# A Minibinder for an Armadillo Repeat Protein

The target was an armadillo repeat-containing protein from Petrosaviidae, possibly a single domain of it. Its site was largely helical, with hydrophobic side chains lying among charged ones.

Target sequence: MGDNLLQQSISLLHVKDPLFKRMGASRLSRYAIDDERRVRVVEMGGVPGLLNMLETGKDDKTRKEALKALVALSYSGVAAEALHQAGAVPIVNSTPNSSEHAEVEVYRSSLLKRFEELKT

Starting 69-residue minibinder: NPSPPDKKLQKAADKAYQKIKKKASKIADEIEKGFEEKGPENEELEAPYQAVVLFMLPPYNKMEKILAL

Structure prediction before any mutation:
Amino acid sequence: MGDNLLQQSISLLHVKDPLFKRMGASRLSRYAIDDERRVRVVEMGGVPGLLNMLETGKDDKTRKEALKALVALSYSGVAAEALHQAGAVPIVNSTPNSSEHAEVEVYRSSLLKRFEELKT
Amino acid sequence: NPSPPDKKLQKAADKAYQKIKKKASKIADEIEKGFEEKGPENEELEAPYQAVVLFMLPPYNKMEKILAL
């Protein structure tokens, strides 16, 4: 994925229609497969976009896609620290569970565990 | 005198757009399954995914992207 596609994916997070927010988050999840790429997402401004998408998301599918992308980033310490410093803990904690999307609880728990590990 | 475009016609056009968008979303979902099978960086799948993105962007952005084609 070149820089134009990465920038587009992050820009999609700011489109009002949640379909495009989900498409952007999905592409970021697929991109963030190693430490270098996760850091690039952070450097390009993906963290505020994903957290805003999660916080303002009005349906479980949208919140799930934001959480999935955040989990993918959280596997790298630099990116996990950036998420934590951006205020991810209260936003993730406030995310409701979903009976239709069981992954939401798994992603939420994974992120909160990662943030607890940063305290040490 | 022919009547001007009214809210009923605009609402019908909006409904049609939403139906097209739902179909495009299903196409994007099928491409996502392809990424799971062939890998997250498969460029043969990324091109049609990008085409779906460009086709379904909001109307003003869609017009800019379409006219650039």
């Amino acid at each position: 994925m070149g820089d134009n596609l990465l920038q587009q994916s992050i820009s999609l997070l700011h489109v009002k229609d949640p379909l495009f927010k989900r498409m952007g988050a999905s592409r970021l999840s697929r991109y963030a497969i190693d430490d270098e790429r996760r850091v690039r997402v952070v450097e390009m401004g993906g963290v505020p976009g994903l957290l805003n998408m999660l916080e303002t998301g009005k349906d479980d599918k949208t919140r799930k896609e934001a959480l999935k992308a955040l989990v993918a980033l959280s596997y790298s310490g630099v990116a996990a620290e950036a998420l934590h410093q951006a205020g991810a803990v209260p936003i993730v904690n406030s995310t409701p569970n979903s009976s239709e999307h069981a992954e939401v609880e798994v992603y939420r728990s994974s992120l909160l565990k990662r943030f607890e590990e940063l305290k040490t | 005198n022919p009547s001007p475009p009214d809210k009923k016609l605009q609402k019908a056009a909006d409904k049609a757009y939403q139906k097209i968008k739902k179909k495009a979303s299903k196409i994007a979902d099928e491409i996502e399954k392809g990424f799971e099978e062939k890998g997250p960086e498969n460029e043969e799948l990324e091109a049609p995914y990008q085409a779906v993105v460009l086709f379904m962007l909001p109307p003003y952005n869609k017009m800019e992207k379409i006219l650039a084609l």

All structures and binding outcomes here came from computation, not experiment.

Initially, binder helix 2 laid Tyr49, Val53, Met56 and Leu57 across target Leu12, Phe20 and Met23. Binder Glu32, Glu41 and Glu46 formed salt bridges with a basic patch comprising target Arg27, Arg30 and Arg37. Each design was made from the best so far, the incumbent, and compared with it. Residues belong to the binder unless identified as the target's.

## The hydrophobic patch and its rim

The Y49F/L57W design was predicted to be an impaired binder. Tyr49 had rested against target Met23 and Arg27, and Leu57 against target Leu12 and Phe20. The variant could not be placed reliably, so its contacts offered no explanation.

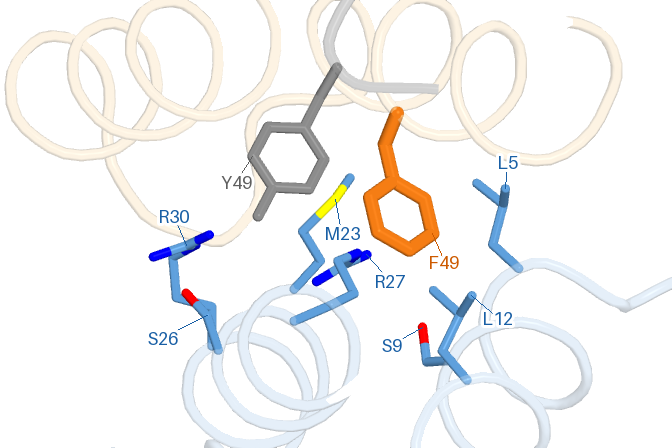
Y49F near target Met23, Arg27 and Arg30, with the old side chain gray, the new one orange and target residues blue. Throughout, dashed lines are the polar contacts of just the one model drawn; the discussion ignores those that don't recur across predictions.

When A28M was introduced, the modelled complex was much tighter. In helix 1, Ala28 had only grazed target Met23, whereas the longer methionine packed against it, probably burying more nonpolar surface. Tyr49 also gained a hydrogen bond to the backbone of target Met23, and Tyr60 reached target Val15, although Ser25 drew away from target Leu19. This design became the incumbent.

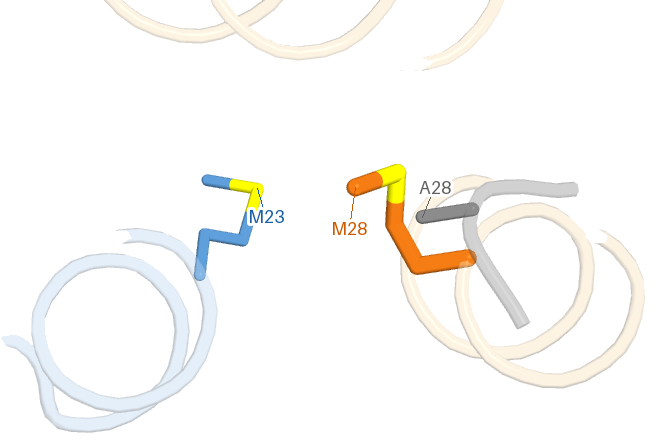
A28M beside target Met23.

The Y17N variant was expected to lose much of the incumbent's affinity. Tyr17, in helix 1, had only brushed target Asp17 and Phe20, yet asparagine left no dependable binding geometry. Such light contacts did not explain so large an effect.

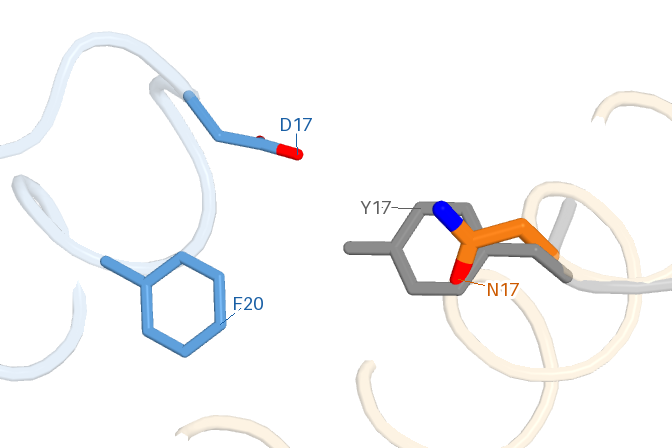
Y17N beside target Asp17 and Phe20.

For Y17E/F35Y, the computed verdict was a severely impaired binder, with no well-defined complex. Glutamate may have been repelled by target Asp17, and tyrosine added a hydroxyl to a ring that had lain against target Arg30. Their effects could not be separated.

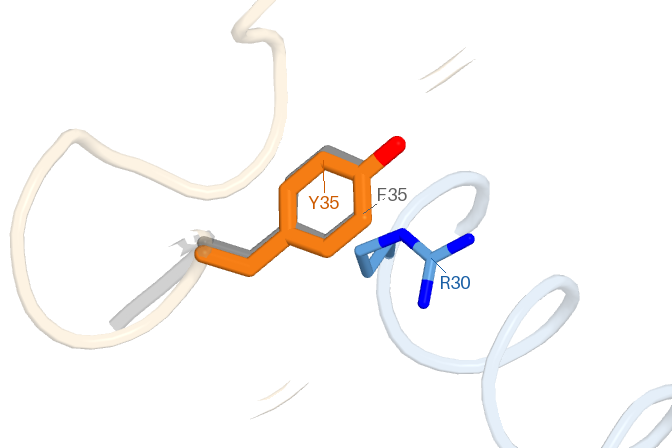
F35Y beside target Arg30.

## The charged flanks

With F35M/P40V, the predicted complex was much weaker. Phe35 and the loop residue Pro40 had both leaned on target Arg30, and the variant had no trustworthy placement. A flat ring and a rigid proline may have cradled the arginine better than their replacements.

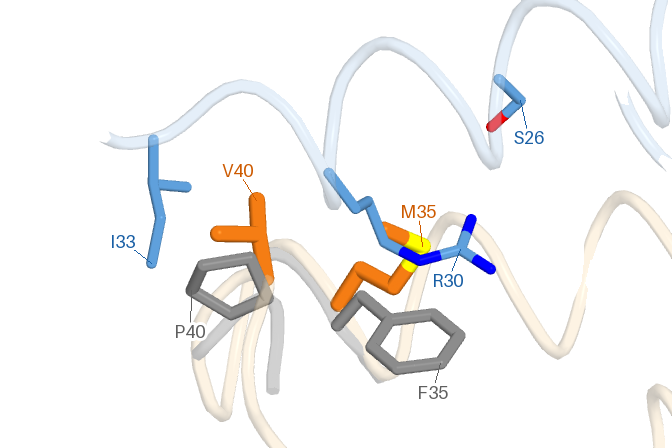
F35M/P40V laid onto the earlier design's pose, near target Ser26, Arg30 and Ile33.

The S25D/P59V variant was predicted to gain substantial affinity. Ser25 had scarcely reached target Leu19 and Lys61. Asp25 packed against that leucine and formed salt bridges with target Arg22 and Lys61, while Tyr17 gained a hydrogen bond to target Asp17. Position 59 made no persistent contact before or after, so charge pairing was the likelier cause, though neither substitution was tested alone. Both joined A28M in the new incumbent.

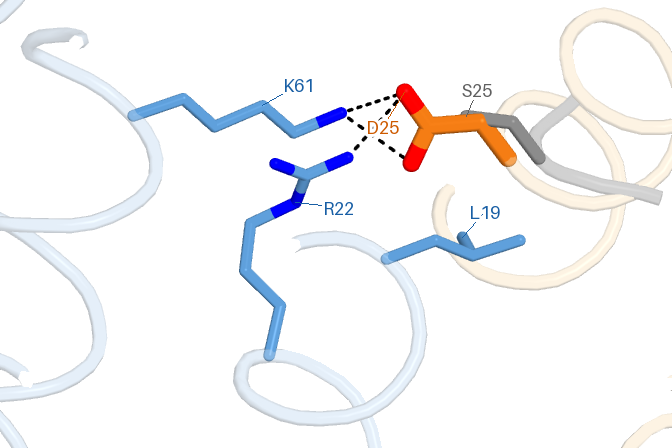
S25D among target Leu19, Arg22 and Lys61.

The E46W/M56Q design was computed to be a far poorer binder and could not be positioned with confidence. Glu46 had bridged target Arg27 and Arg30, and Met56 had covered target Phe20. Removing a complementary charge and making a hydrophobic contact polar could each have contributed.

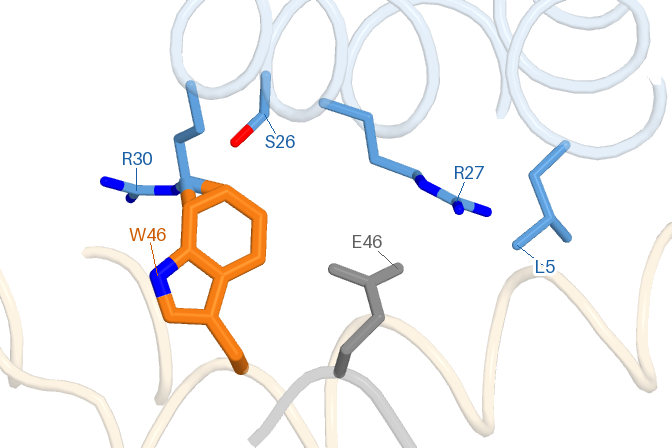
E46W near target Leu5, Ser26, Arg27 and Arg30.

## The binder's tyrosines

When Y49A/Y60F was introduced, the modelled complex was much weaker. Tyr49 had packed along target Met23, Arg27 and Arg30; alanine hardly reached the first two and lost the hydrogen bond. Phe60 kept target Asp17 and Phe20 as neighbours but exchanged target Val15 for Leu19. Loss of the ring at 49 was a plausible but unproven cause.

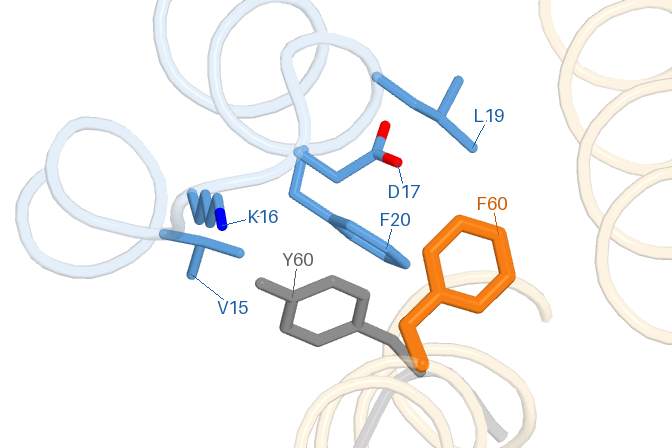
Y60F near target Val15, Asp17, Leu19 and Phe20.

The Y17R/Y60Q variant was expected to lose considerable affinity. Tyr17 had hydrogen-bonded to target Asp17, and Tyr60 had covered target Val15, Asp17 and Phe20. Arginine could in principle pair with the aspartate, but no reliable complex emerged, perhaps because flexible polar chains replaced the rings' packing surface.

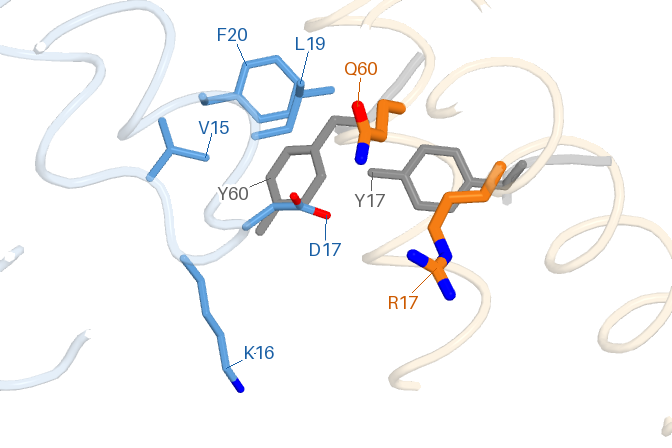
Y17R/Y60Q laid onto the earlier design's pose, near target Val15, Asp17 and Phe20.

For M28Q/Y49F, the prediction was a greatly impaired binder. Gln28 still touched target Met23, but brought a polar amide to a nonpolar partner. Phe49 kept target Arg27 while shifting from target Met23 and Arg30 toward Ser9 and Leu12. Glu32 also lost its bonds to target Ser26 and Arg30, suggesting a wider disturbance.

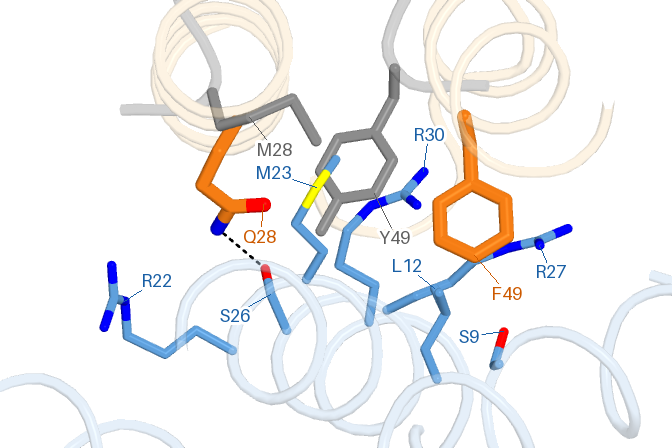
M28Q/Y49F near target Ser9, Leu12, Met23 and Arg27.

With E32W/Y49W, the computed complex was far weaker. Trp32 lay against target Ser29, Arg30 and Lys68, but gave up the glutamate's hydrogen bond to target Ser26 and salt bridge to target Arg30. Trp49 retained the tyrosine's packing partners without its hydrogen bond. The added surface apparently did not repay these losses.

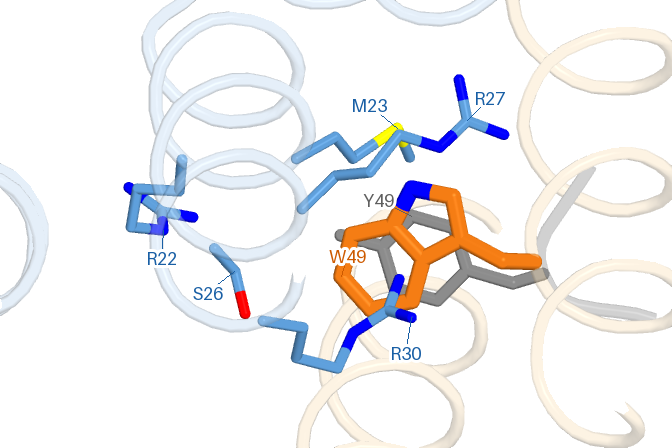
Y49W near target Met23, Ser26, Arg27 and Arg30.

The Y49F variant was predicted to keep roughly the affinity of the incumbent, which stayed in place. Phenylalanine lost the hydrogen bond but packed against target Met23, Ser26, Arg27 and Arg30. The ring therefore seemed to matter more than the hydroxyl. This also implicated M28Q, alone or in combination, in the M28Q/Y49F result.

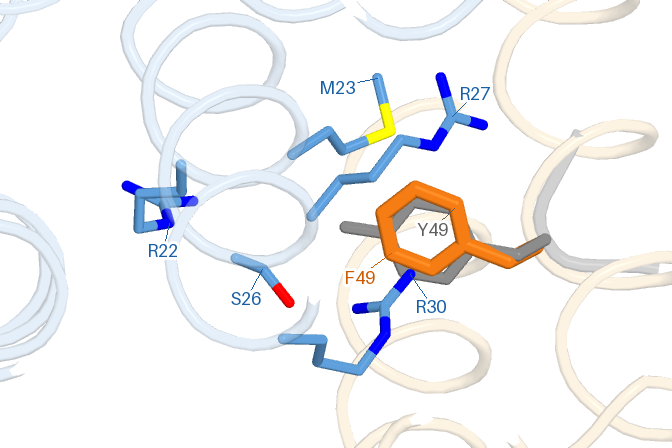
Y49F near target Met23, Ser26, Arg27 and Arg30.

## The middle of helix 2 and the interface edges

The Q50H/V53W design was modelled as a much poorer binder. His50 preserved the glutamine's hydrogen bond to target Arg27. Trp53 kept the valine's contacts with target Leu12 and Met23 and added target Gln8 and Ser9. However, Tyr17 lost its bond to target Asp17 and Lys21 left target Leu19, as though extra bulk had displaced helix 1.

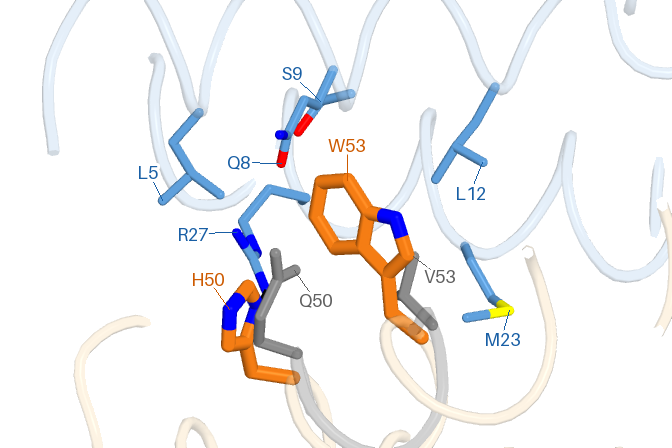
Q50H/V53W near target Gln8, Leu12, Met23 and Arg27.

When F35E/P40D was introduced, the predicted complex was far weaker, and its geometry was uncertain. Both original residues had packed against target Arg30. Carboxylates might appear to suit an arginine, but this one already paired with Glu32 and Glu46 and probably benefited more from nonpolar cover.

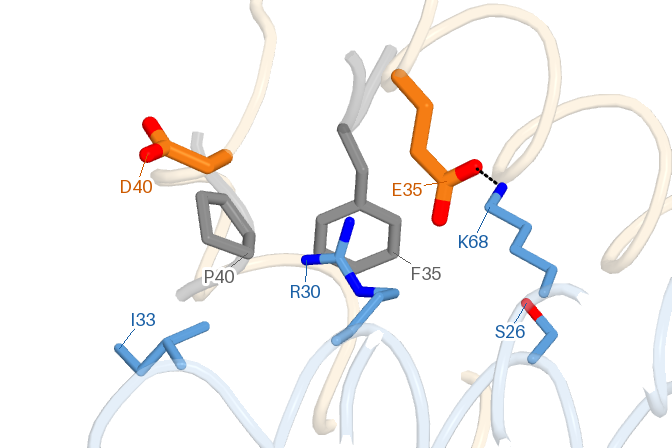
F35E/P40D near target Ser26, Arg30, Ile33 and Lys68.

The K21A variant was expected to retain about the same affinity and was not carried forward. Alanine surrendered the lysine's salt bridge to target Asp17 and only skimmed target Leu19, while Tyr17 gained packing against that aspartate. The bridge may have contributed little, as is common for solvent-exposed ion pairs.

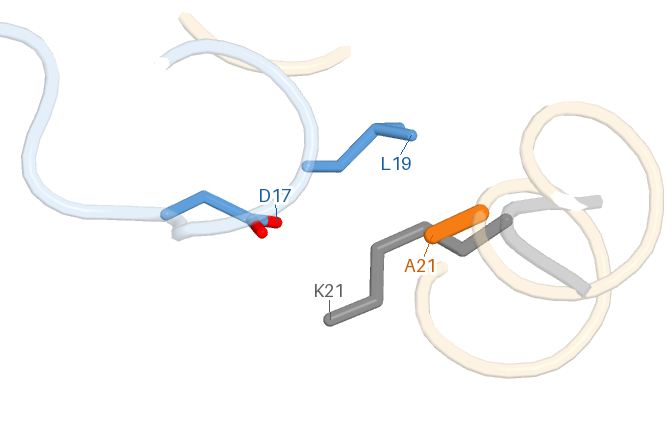
K21A beside target Asp17 and Leu19.

For M28V/V53Y, the computed verdict was a strongly impaired binder. The shorter Val28 still met target Met23, but Tyr53 left that residue and lay against target Gln8 and Leu12. Tyr17 and Lys21 lost the same contacts as in the Trp53 design, again suggesting crowding, although M28V could have contributed.

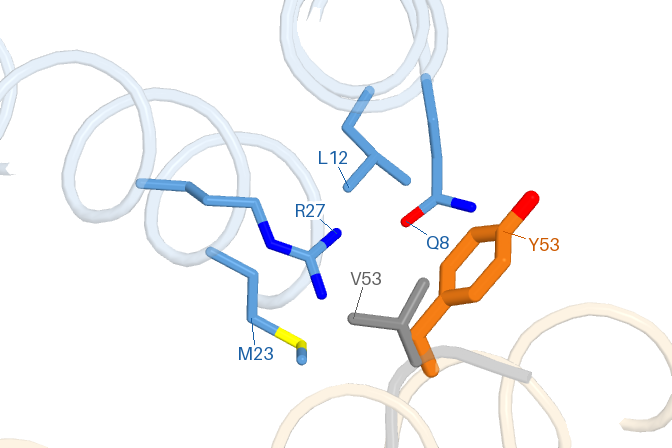
V53Y near target Gln8, Leu12, Met23 and Arg27.

With F35L/V53M, the modelled complex was much weaker. Leu35 still touched target Arg30, and Met53 added target Gln8 to the valine's partners. Yet Glu32 lost its bridge to target Arg30 and approached the like-charged target Glu65, while Tyr49 lost its hydrogen bond. The altered shapes may have upset the charge pairing.

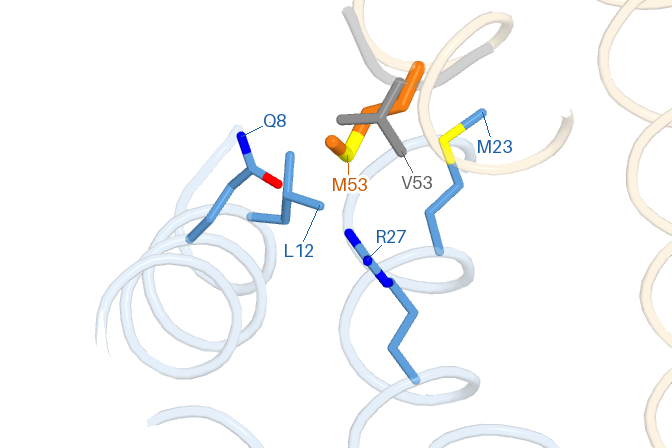
V53M near target Gln8, Leu12, Met23 and Arg27.

## The whole interface

The best design was A28M/S25D/P59V. Its interface was confidently modelled, and it was predicted to bind far better than the starting design.

Final sequence: NPSPPDKKLQKAADKAYQKIKKKADKIMDEIEKGFEEKGPENEELEAPYQAVVLFMLPVYNKMEKILAL

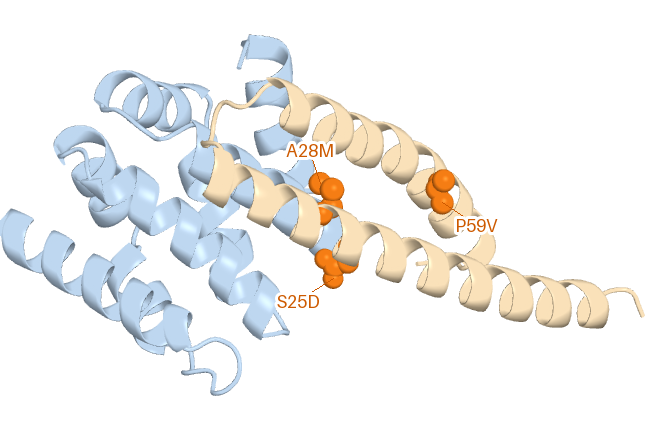
The final complex, with the target pale blue, the binder pale orange and the side chains changed by A28M/S25D/P59V as orange spheres.

The predictions favored a hydrophobic centre: methionine at 28 and tyrosine or phenylalanine at 49 against target Met23, with compact Val53, Met56, Leu57 and Tyr60 covering the patch around target Leu12 and Phe20. Around it they favored carboxylates, with Asp25 facing target Arg22 and Lys61, and Glu32 and Glu46 facing the basic patch. They also favored keeping Tyr17 beside target Asp17, and Phe35 and Pro40 against target Arg30.

The Tyr49 hydroxyl and the Lys21 salt bridge each appeared dispensable. The predictions disfavored designs that enlarged position 53, made hydrophobic contacts polar or traded paired glutamates for tryptophan, although those warnings rested on double substitutions.